# A minibinder interface with an Algoriphagus DUF2442 protein

The starting design is a 68-residue minibinder that sits against a DUF2442 domain-containing protein from Algoriphagus. All structures here are computer models of the two chains together, and every outcome is a prediction drawn from them, not a measurement.

Target: MERVKKIELIREKTIEFEFSDGSKSQIDFDKFLGDSTLTNPLNQSDYFAQVKIYEDGRGIYWPNGLDFCADFLKRSSFDIHISQFQAT

Starting design: GKVEPGKYYYIIVFSESGNVAVIDEKGNIVAVEQLPEEQRKNLKVFDKRLVKAVLTEDGKIEVEIVDQ

The predicted pose of the binder on its target:
């Protein structure tokens, strides 16, 4: 199970992560921004900057309870491929 | 993007707290929600589910898992 060791804000909505295996990746959170209650505050740069790592490194979180688990972050870019879940 | 009541979307679970990204047919994240506890038991990070957008009595749009 991967852990987040370090984070660094590189650009307004981009965070660089260092994981427990020493790997690094950069994630642009623009795709998560919007009007949803959980994500709306992220549109403000000073709120976005309040991101923290959980004490055990299992993920990152913001004050309102929005969080991302380390394994999700580690799989890099949020390329979300949608397949049909419906079957006949 | 906006979630339309009565339409179907996909969710992907991205946190152990039950936070999900609501995803349209093009793969765009159109909302982020936290599922009620009874809907999210047995869900794990990366799980994908079909949901239907519903309008609640207080005027909020929520998602309900269709085939839990």
């Amino acid at each position: 199970m991967e852990r987040v060791k370090k984070i660094e804000l590189i650009r307004e909505k981009t965070i660089e992560f260092e994981f427990s295996d020493g790997s690094k990746s950069q994630i642009d959170f623009d795709k998560f921004l919007g009007d949803s209650t959980l994500t709306n505050p992220l549109n403000q740069s000073d709120y976005f900057a309040q991101v923290k790592i959980y004490e055990d490194g299992r993920g990152i979180y913001w004050p309102n309870g929005l969080d991302f688990c380390a394994d999700f972050l580690k799989r890099s870019s949020f390329d979300i491929h949608i397949s049909q879940f419906q079957a006949t | 993007g906006k979630v339309e009541p009565g339409k179907y979307y996909y969710i992907i679970v991205f946190s152990e707290s039950g936070n999900v990204a609501v995803i349209d047919e093009k793969g765009n994240i159109v909302a982020v929600e936290q599922l009620p506890e009874e809907q999210r038991k047995n869900l794990k990070v990366f799980d994908k589910r079909l949901v239907k957008a519903v309008l609640t009595e207080d005027g909020k749009i929520e998602v309900e898992i269709v085939d839990q």

A binder loop places F14 against target F32, L66, D67, F68 and F72 and pairs its backbone with that of target C69. Binder S15, S17 and N19 hydrogen-bond to target D67. On strand 3, I29 rests on target K31 and F32, while V32 meets target S36, L38 and T39. Binder V45 and F46 lie against target F72 and its neighbors, and Y10 and K48 reach target F85.

Each variant is built on the best design so far, called the template, and compared with it. All mutations are in the binder, and target residues are labeled as such.

## Strand contacts and the loop at target D67

Y10Q with V32L is predicted to be severely damaging. The variant cannot be placed reliably on the target, so its contacts are unknown. Glutamine removes the ring that meets target F85, and leucine may fit poorly beside target L38 and T39, but either mutation could be responsible.

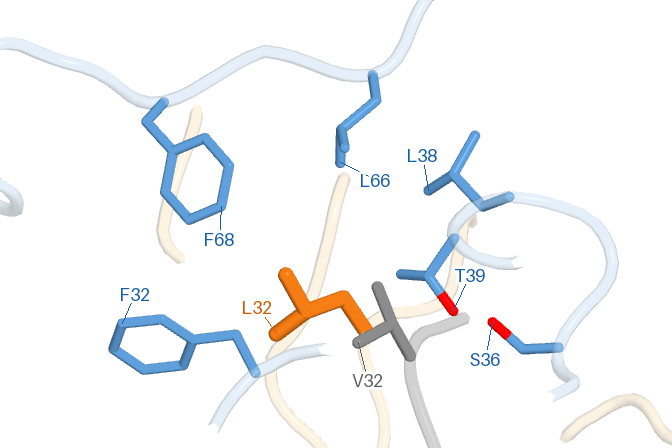
V32L is shown near target S36, L38 and T39, with the old side chain gray, the new one orange and target residues blue. The close-ups each come from a single predicted structure, whose polar contacts are dashed; only those that persist from model to model count as bonds in the text.

Y10F alone is predicted to be tolerated, leaving the template unchanged. Phenylalanine keeps the contact with target F85 and adds target I82, while binder N19 gains a hydrogen bond to the backbone of target D67. The tyrosine hydroxyl appears dispensable.

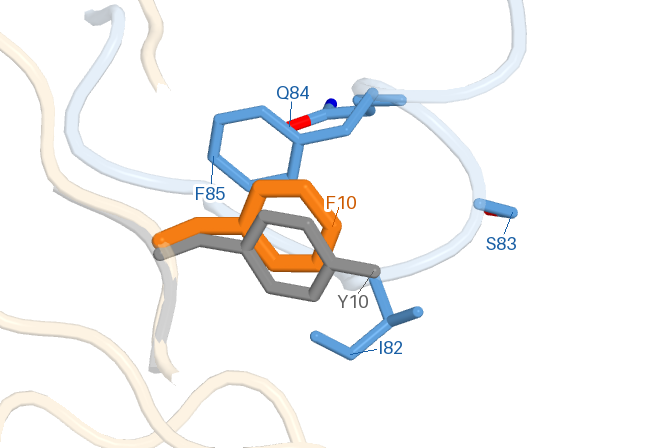
Y10F is shown beside target I82 and F85.

Y10F with F46G ranks about level with the template and is not adopted. Position 10 still touches target F85, but glycine gives up the packing on target D71, F72 and R75, only grazing the arginine. This suggests that the F46 ring brings little net benefit despite its contacts.

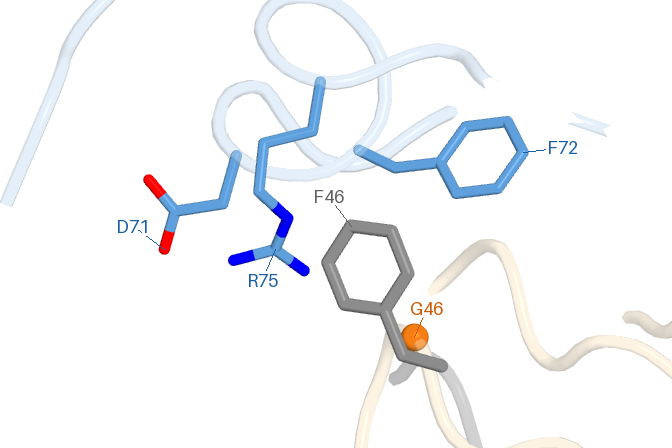
F46G is shown with target D71, F72 and R75.

The calculation strongly disfavors S15K with G27W, and no dependable binding arrangement emerges. Lysine replaces a short hydrogen-bonding partner of target D67, and tryptophan adds bulk where glycine skims target I82. Either could disturb the fit.

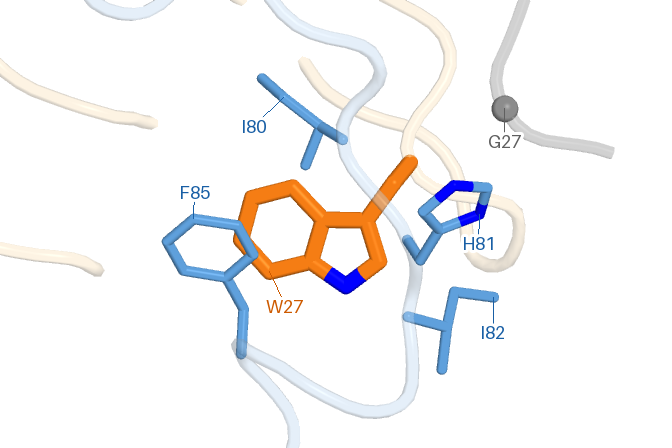
G27W is shown near target I80, I82 and F85.

F46N with K48I is predicted to bind more tightly and becomes the template. Asparagine stays against target F72 and R75 and adds a hydrogen bond to the backbone of target D71, which a phenyl ring cannot supply. Isoleucine, like lysine, rests on target F85. The new bond plausibly helps, though the two mutations are not tested separately.

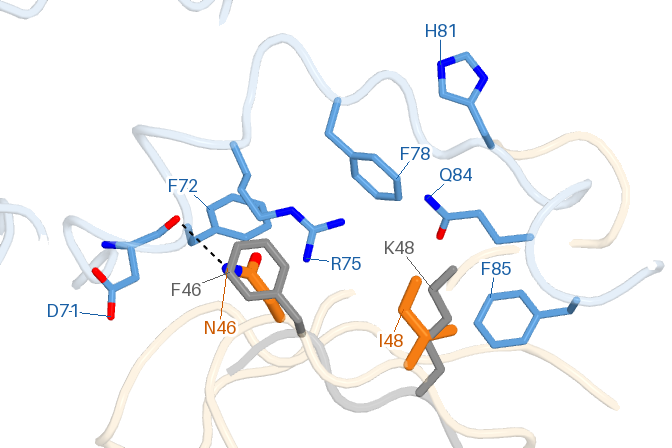
F46N and K48I are shown with target D71, F72, R75 and F85.

## Strand 3 and the target's aromatic surfaces

E16I with V32Q ranks worse. Where glutamate only brushes target M1 and R58, isoleucine contacts target Y54, R58 and C69 and bonds through its backbone to target D67. Glutamine at 32 gains a bond to the backbone of target F32 but loses the bond to target S36 and the packing on target L38. Those losses may outweigh the added contacts.

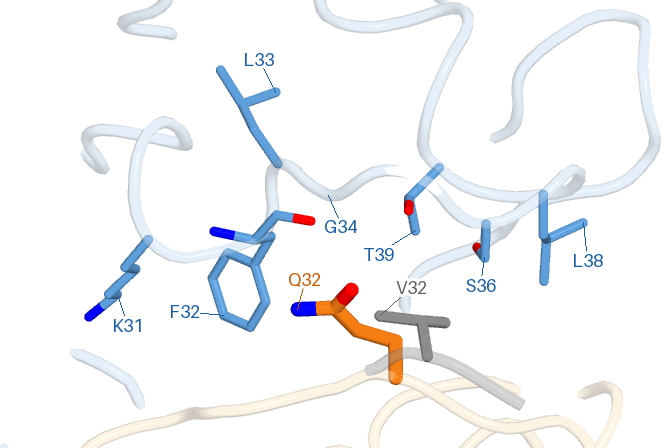
V32Q is shown among target F32, S36, L38 and T39.

G27M with V32S is predicted to bind much more weakly. Methionine makes fuller contact with target I82, but serine loses valine's packing and backbone hydrogen bond. Binder Y10 also leaves target I82, and binder I23 leaves target I80. Serine may be too small and polar for its site, or methionine may displace its neighbors.

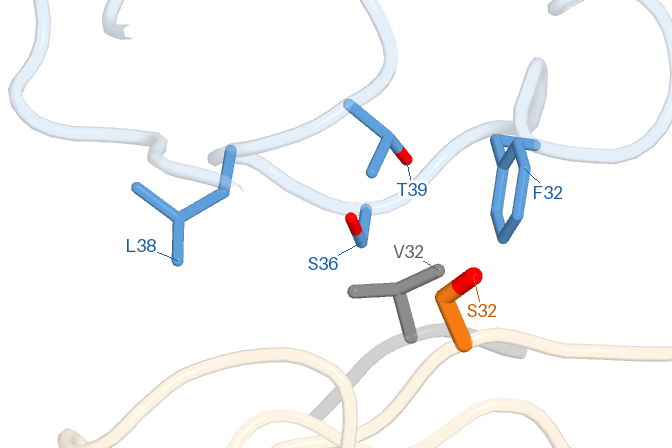
V32S is shown beside target S36, L38 and T39.

Y10F, now on the template carrying N46 and I48, makes no appreciable difference to the ranking and is not kept. Both rings lie against target I82 and F85, again suggesting little role for the hydroxyl.

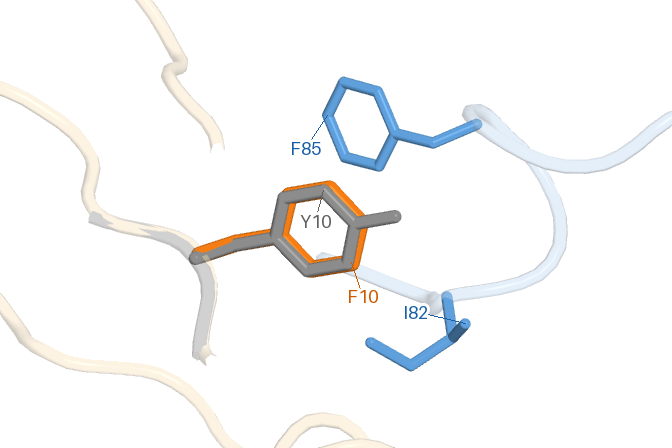
Y10F is shown with target I82 and F85.

F14L is predicted to be advantageous and joins the template. Leucine retains the packing on target F68 and F72 and the backbone pairing with target C69, while giving up target L66 and D67. Binder N19 gains a bond to the backbone of target G65, and binder I12 loses target I80. A smaller hydrophobic side chain may let the loop settle more comfortably.

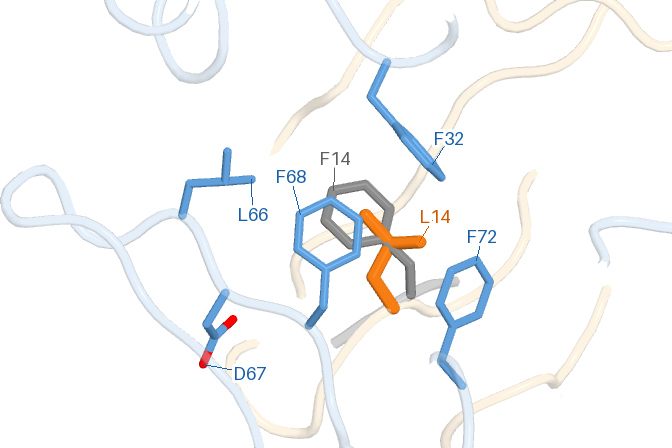
F14L is shown among target L66, D67, F68 and F72.

I29V with V32Y ranks far worse, and its position on the target is too uncertain to assign contacts. In the template, I29 lies on target K31, F32 and F78, while V32 meets target S36 and T39. Shortening the first could loosen the packing, and a ring at the second could crowd it.

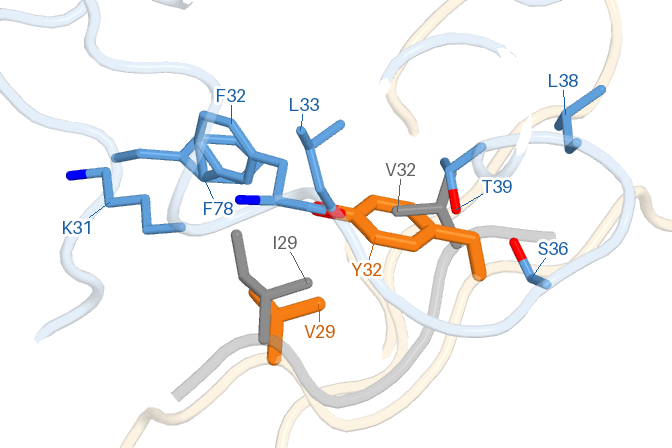
I29V and V32Y are shown with target K31, F32, S36, T39 and F78.

Y10W is predicted to be tolerated but is not retained. Tryptophan makes only glancing contact with target F85, where tyrosine sits firmly, so this contact seems to matter little.

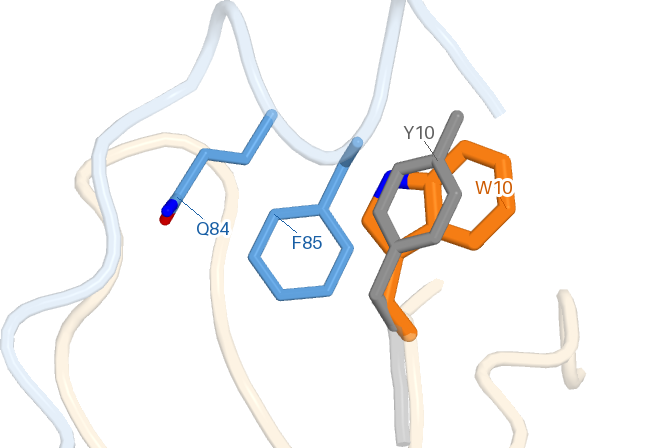
Y10W is shown near target Q84 and F85.

## Polar contacts and the edge at target F85

N19H with N46W is disfavored by the calculation. Histidine still bonds to target D67 and adds packing on target L38 and L66, but loses the bond to target G65. Tryptophan covers target F72, R75 and S76 without bonding to target D71. Binder S15 gains a contact, while I12 and V45 lose packing. Extra bulk appears to be a poor substitute for the asparagines' bonds to the target backbone.

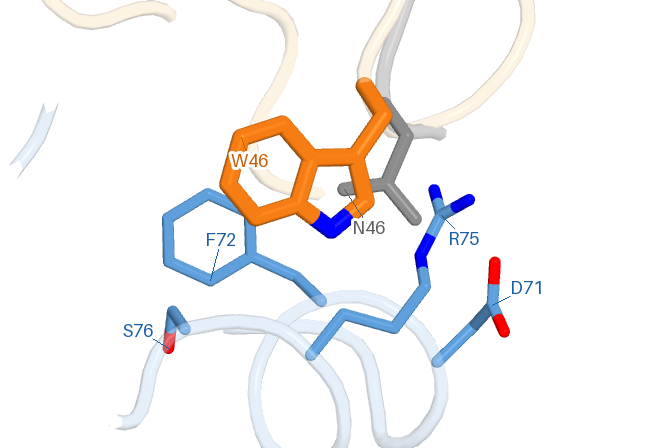
N46W is shown with target D71, F72, R75 and S76.

Y10K with D24Q leaves predicted binding about the same, and the template stands. Lysine still lies against target F85, so position 10 apparently need not be aromatic. Position 24 gives up only a marginal contact with that same residue.

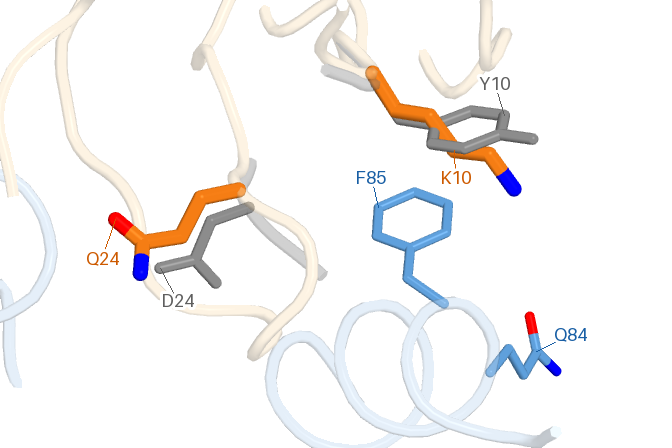
Y10K and D24Q are shown near target Q84 and F85.

K26D with N46F is predicted to bind far worse. Aspartate loses lysine's faint contact with target I82. Phenylalanine keeps target F72 and R75 but lacks the hydrogen bond to target D71, which binder V45 also stops touching. The resemblance to the N46W variant points toward position 46, although the charge reversal at 26 may contribute.

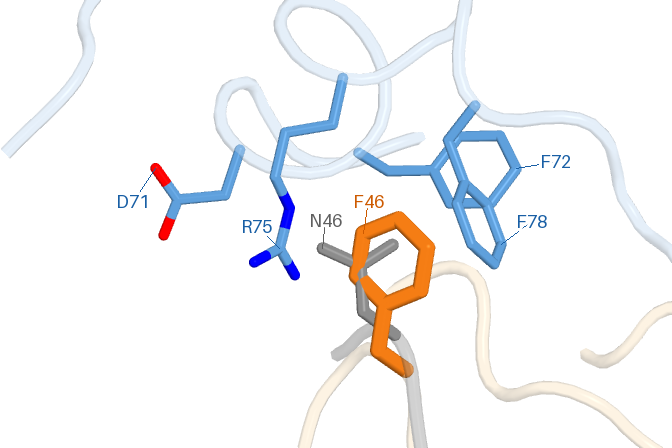
N46F is shown beside target D71, F72 and R75.

The calculation favors S17R with E25K, and both enter the template. Arginine exchanges serine's hydrogen bond to target D67 for one to the backbone of target G65, while lying against the aspartate. Binder E16 gains a salt bridge with target R58. Position 25 remains peripheral, near target I82, so the loop is the likelier source of the gain, though neither mutation is isolated.

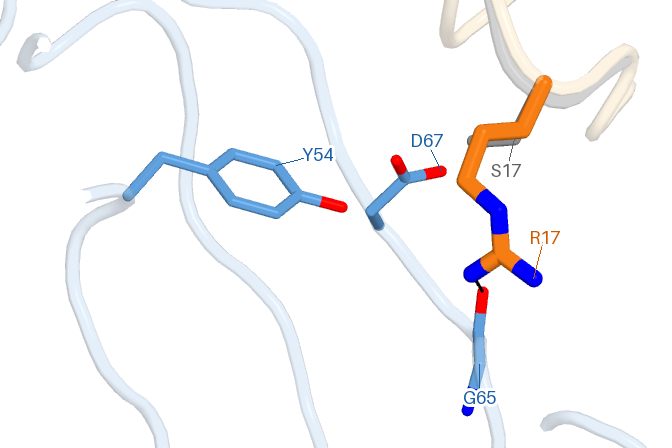
S17R is shown with target Y54, G65 and D67.

Y10F with I23L ranks alongside the template without replacing it. Position 10 keeps target F85, whereas leucine at 23 loses that residue and retains target I80. Binder N46 also stops packing against target R75. These contacts appear to have some slack.

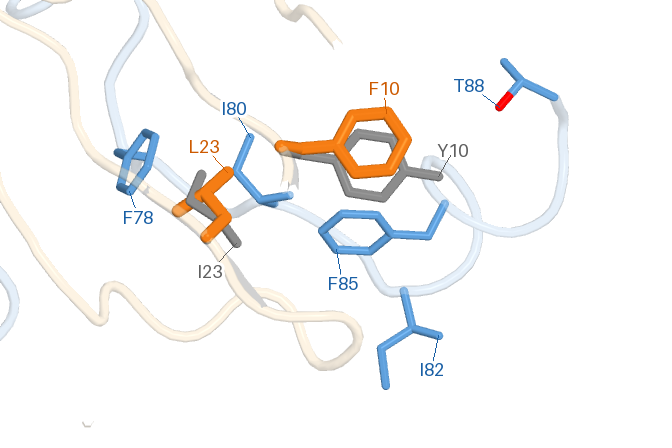
Y10F and I23L are shown near target I80, I82 and F85.

N46F with I48K, restoring both starting residues, is predicted to be severely damaging. Either residue at 48 only grazes target F85. Phenylalanine at 46 keeps extensive packing but loses the hydrogen bonds to target D71 and R75. Binder S15 gains target F68, while binder I12 and V45 lose target F72 and D71, respectively. The contacts again implicate the loss of N46.

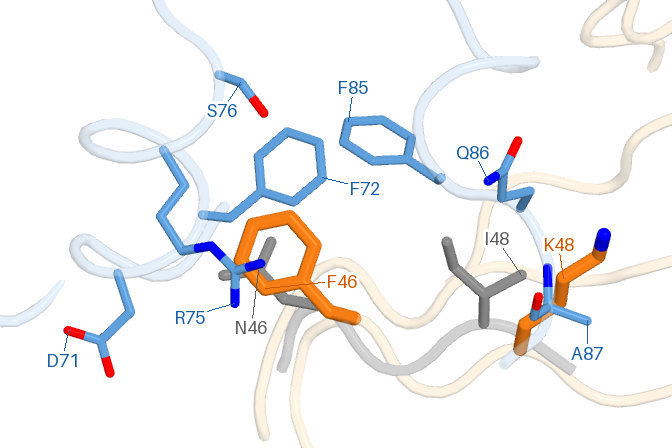
N46F and I48K are shown with target D71, F72, R75 and F85.

## The whole interface

The best design carries F14L, S17R, E25K, F46N and K48I. It ranks far better than the starting design, and its interface is predicted with confidence.

Final design: GKVEPGKYYYIIVLSERGNVAVIDKKGNIVAVEQLPEEQRKNLKVNDIRLVKAVLTEDGKIEVEIVDQ

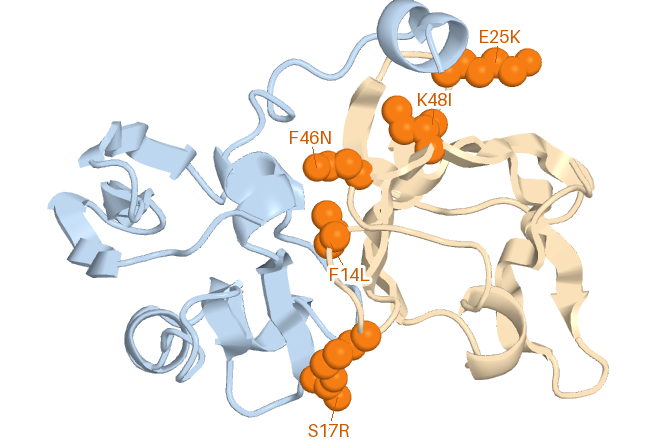
The final complex is shown with the target pale blue, the binder pale orange and side chains that differ from the start as orange spheres.

The predictions favor a binder loop that pairs its backbone with target C69 and sets leucine, in preference to phenylalanine, at position 14 against target F68 and F72. Around it they favor polar partners: S15 and N19 for target D67, R17 and N19 for the backbone of target G65, and E16 for target R58.

On the flanks, they favor asparagine at 46, bonding to the backbone of target D71, and compact valine at 32 beside target S36 and T39. Binder I12, I23, I29 and V45 supply hydrophobic packing, while position 10 accepts several side chains without benefit.

The predictions argue against aromatic residues at 46, replacing V32 and enlarging G27, although each of these cautions rests on variants with paired mutations.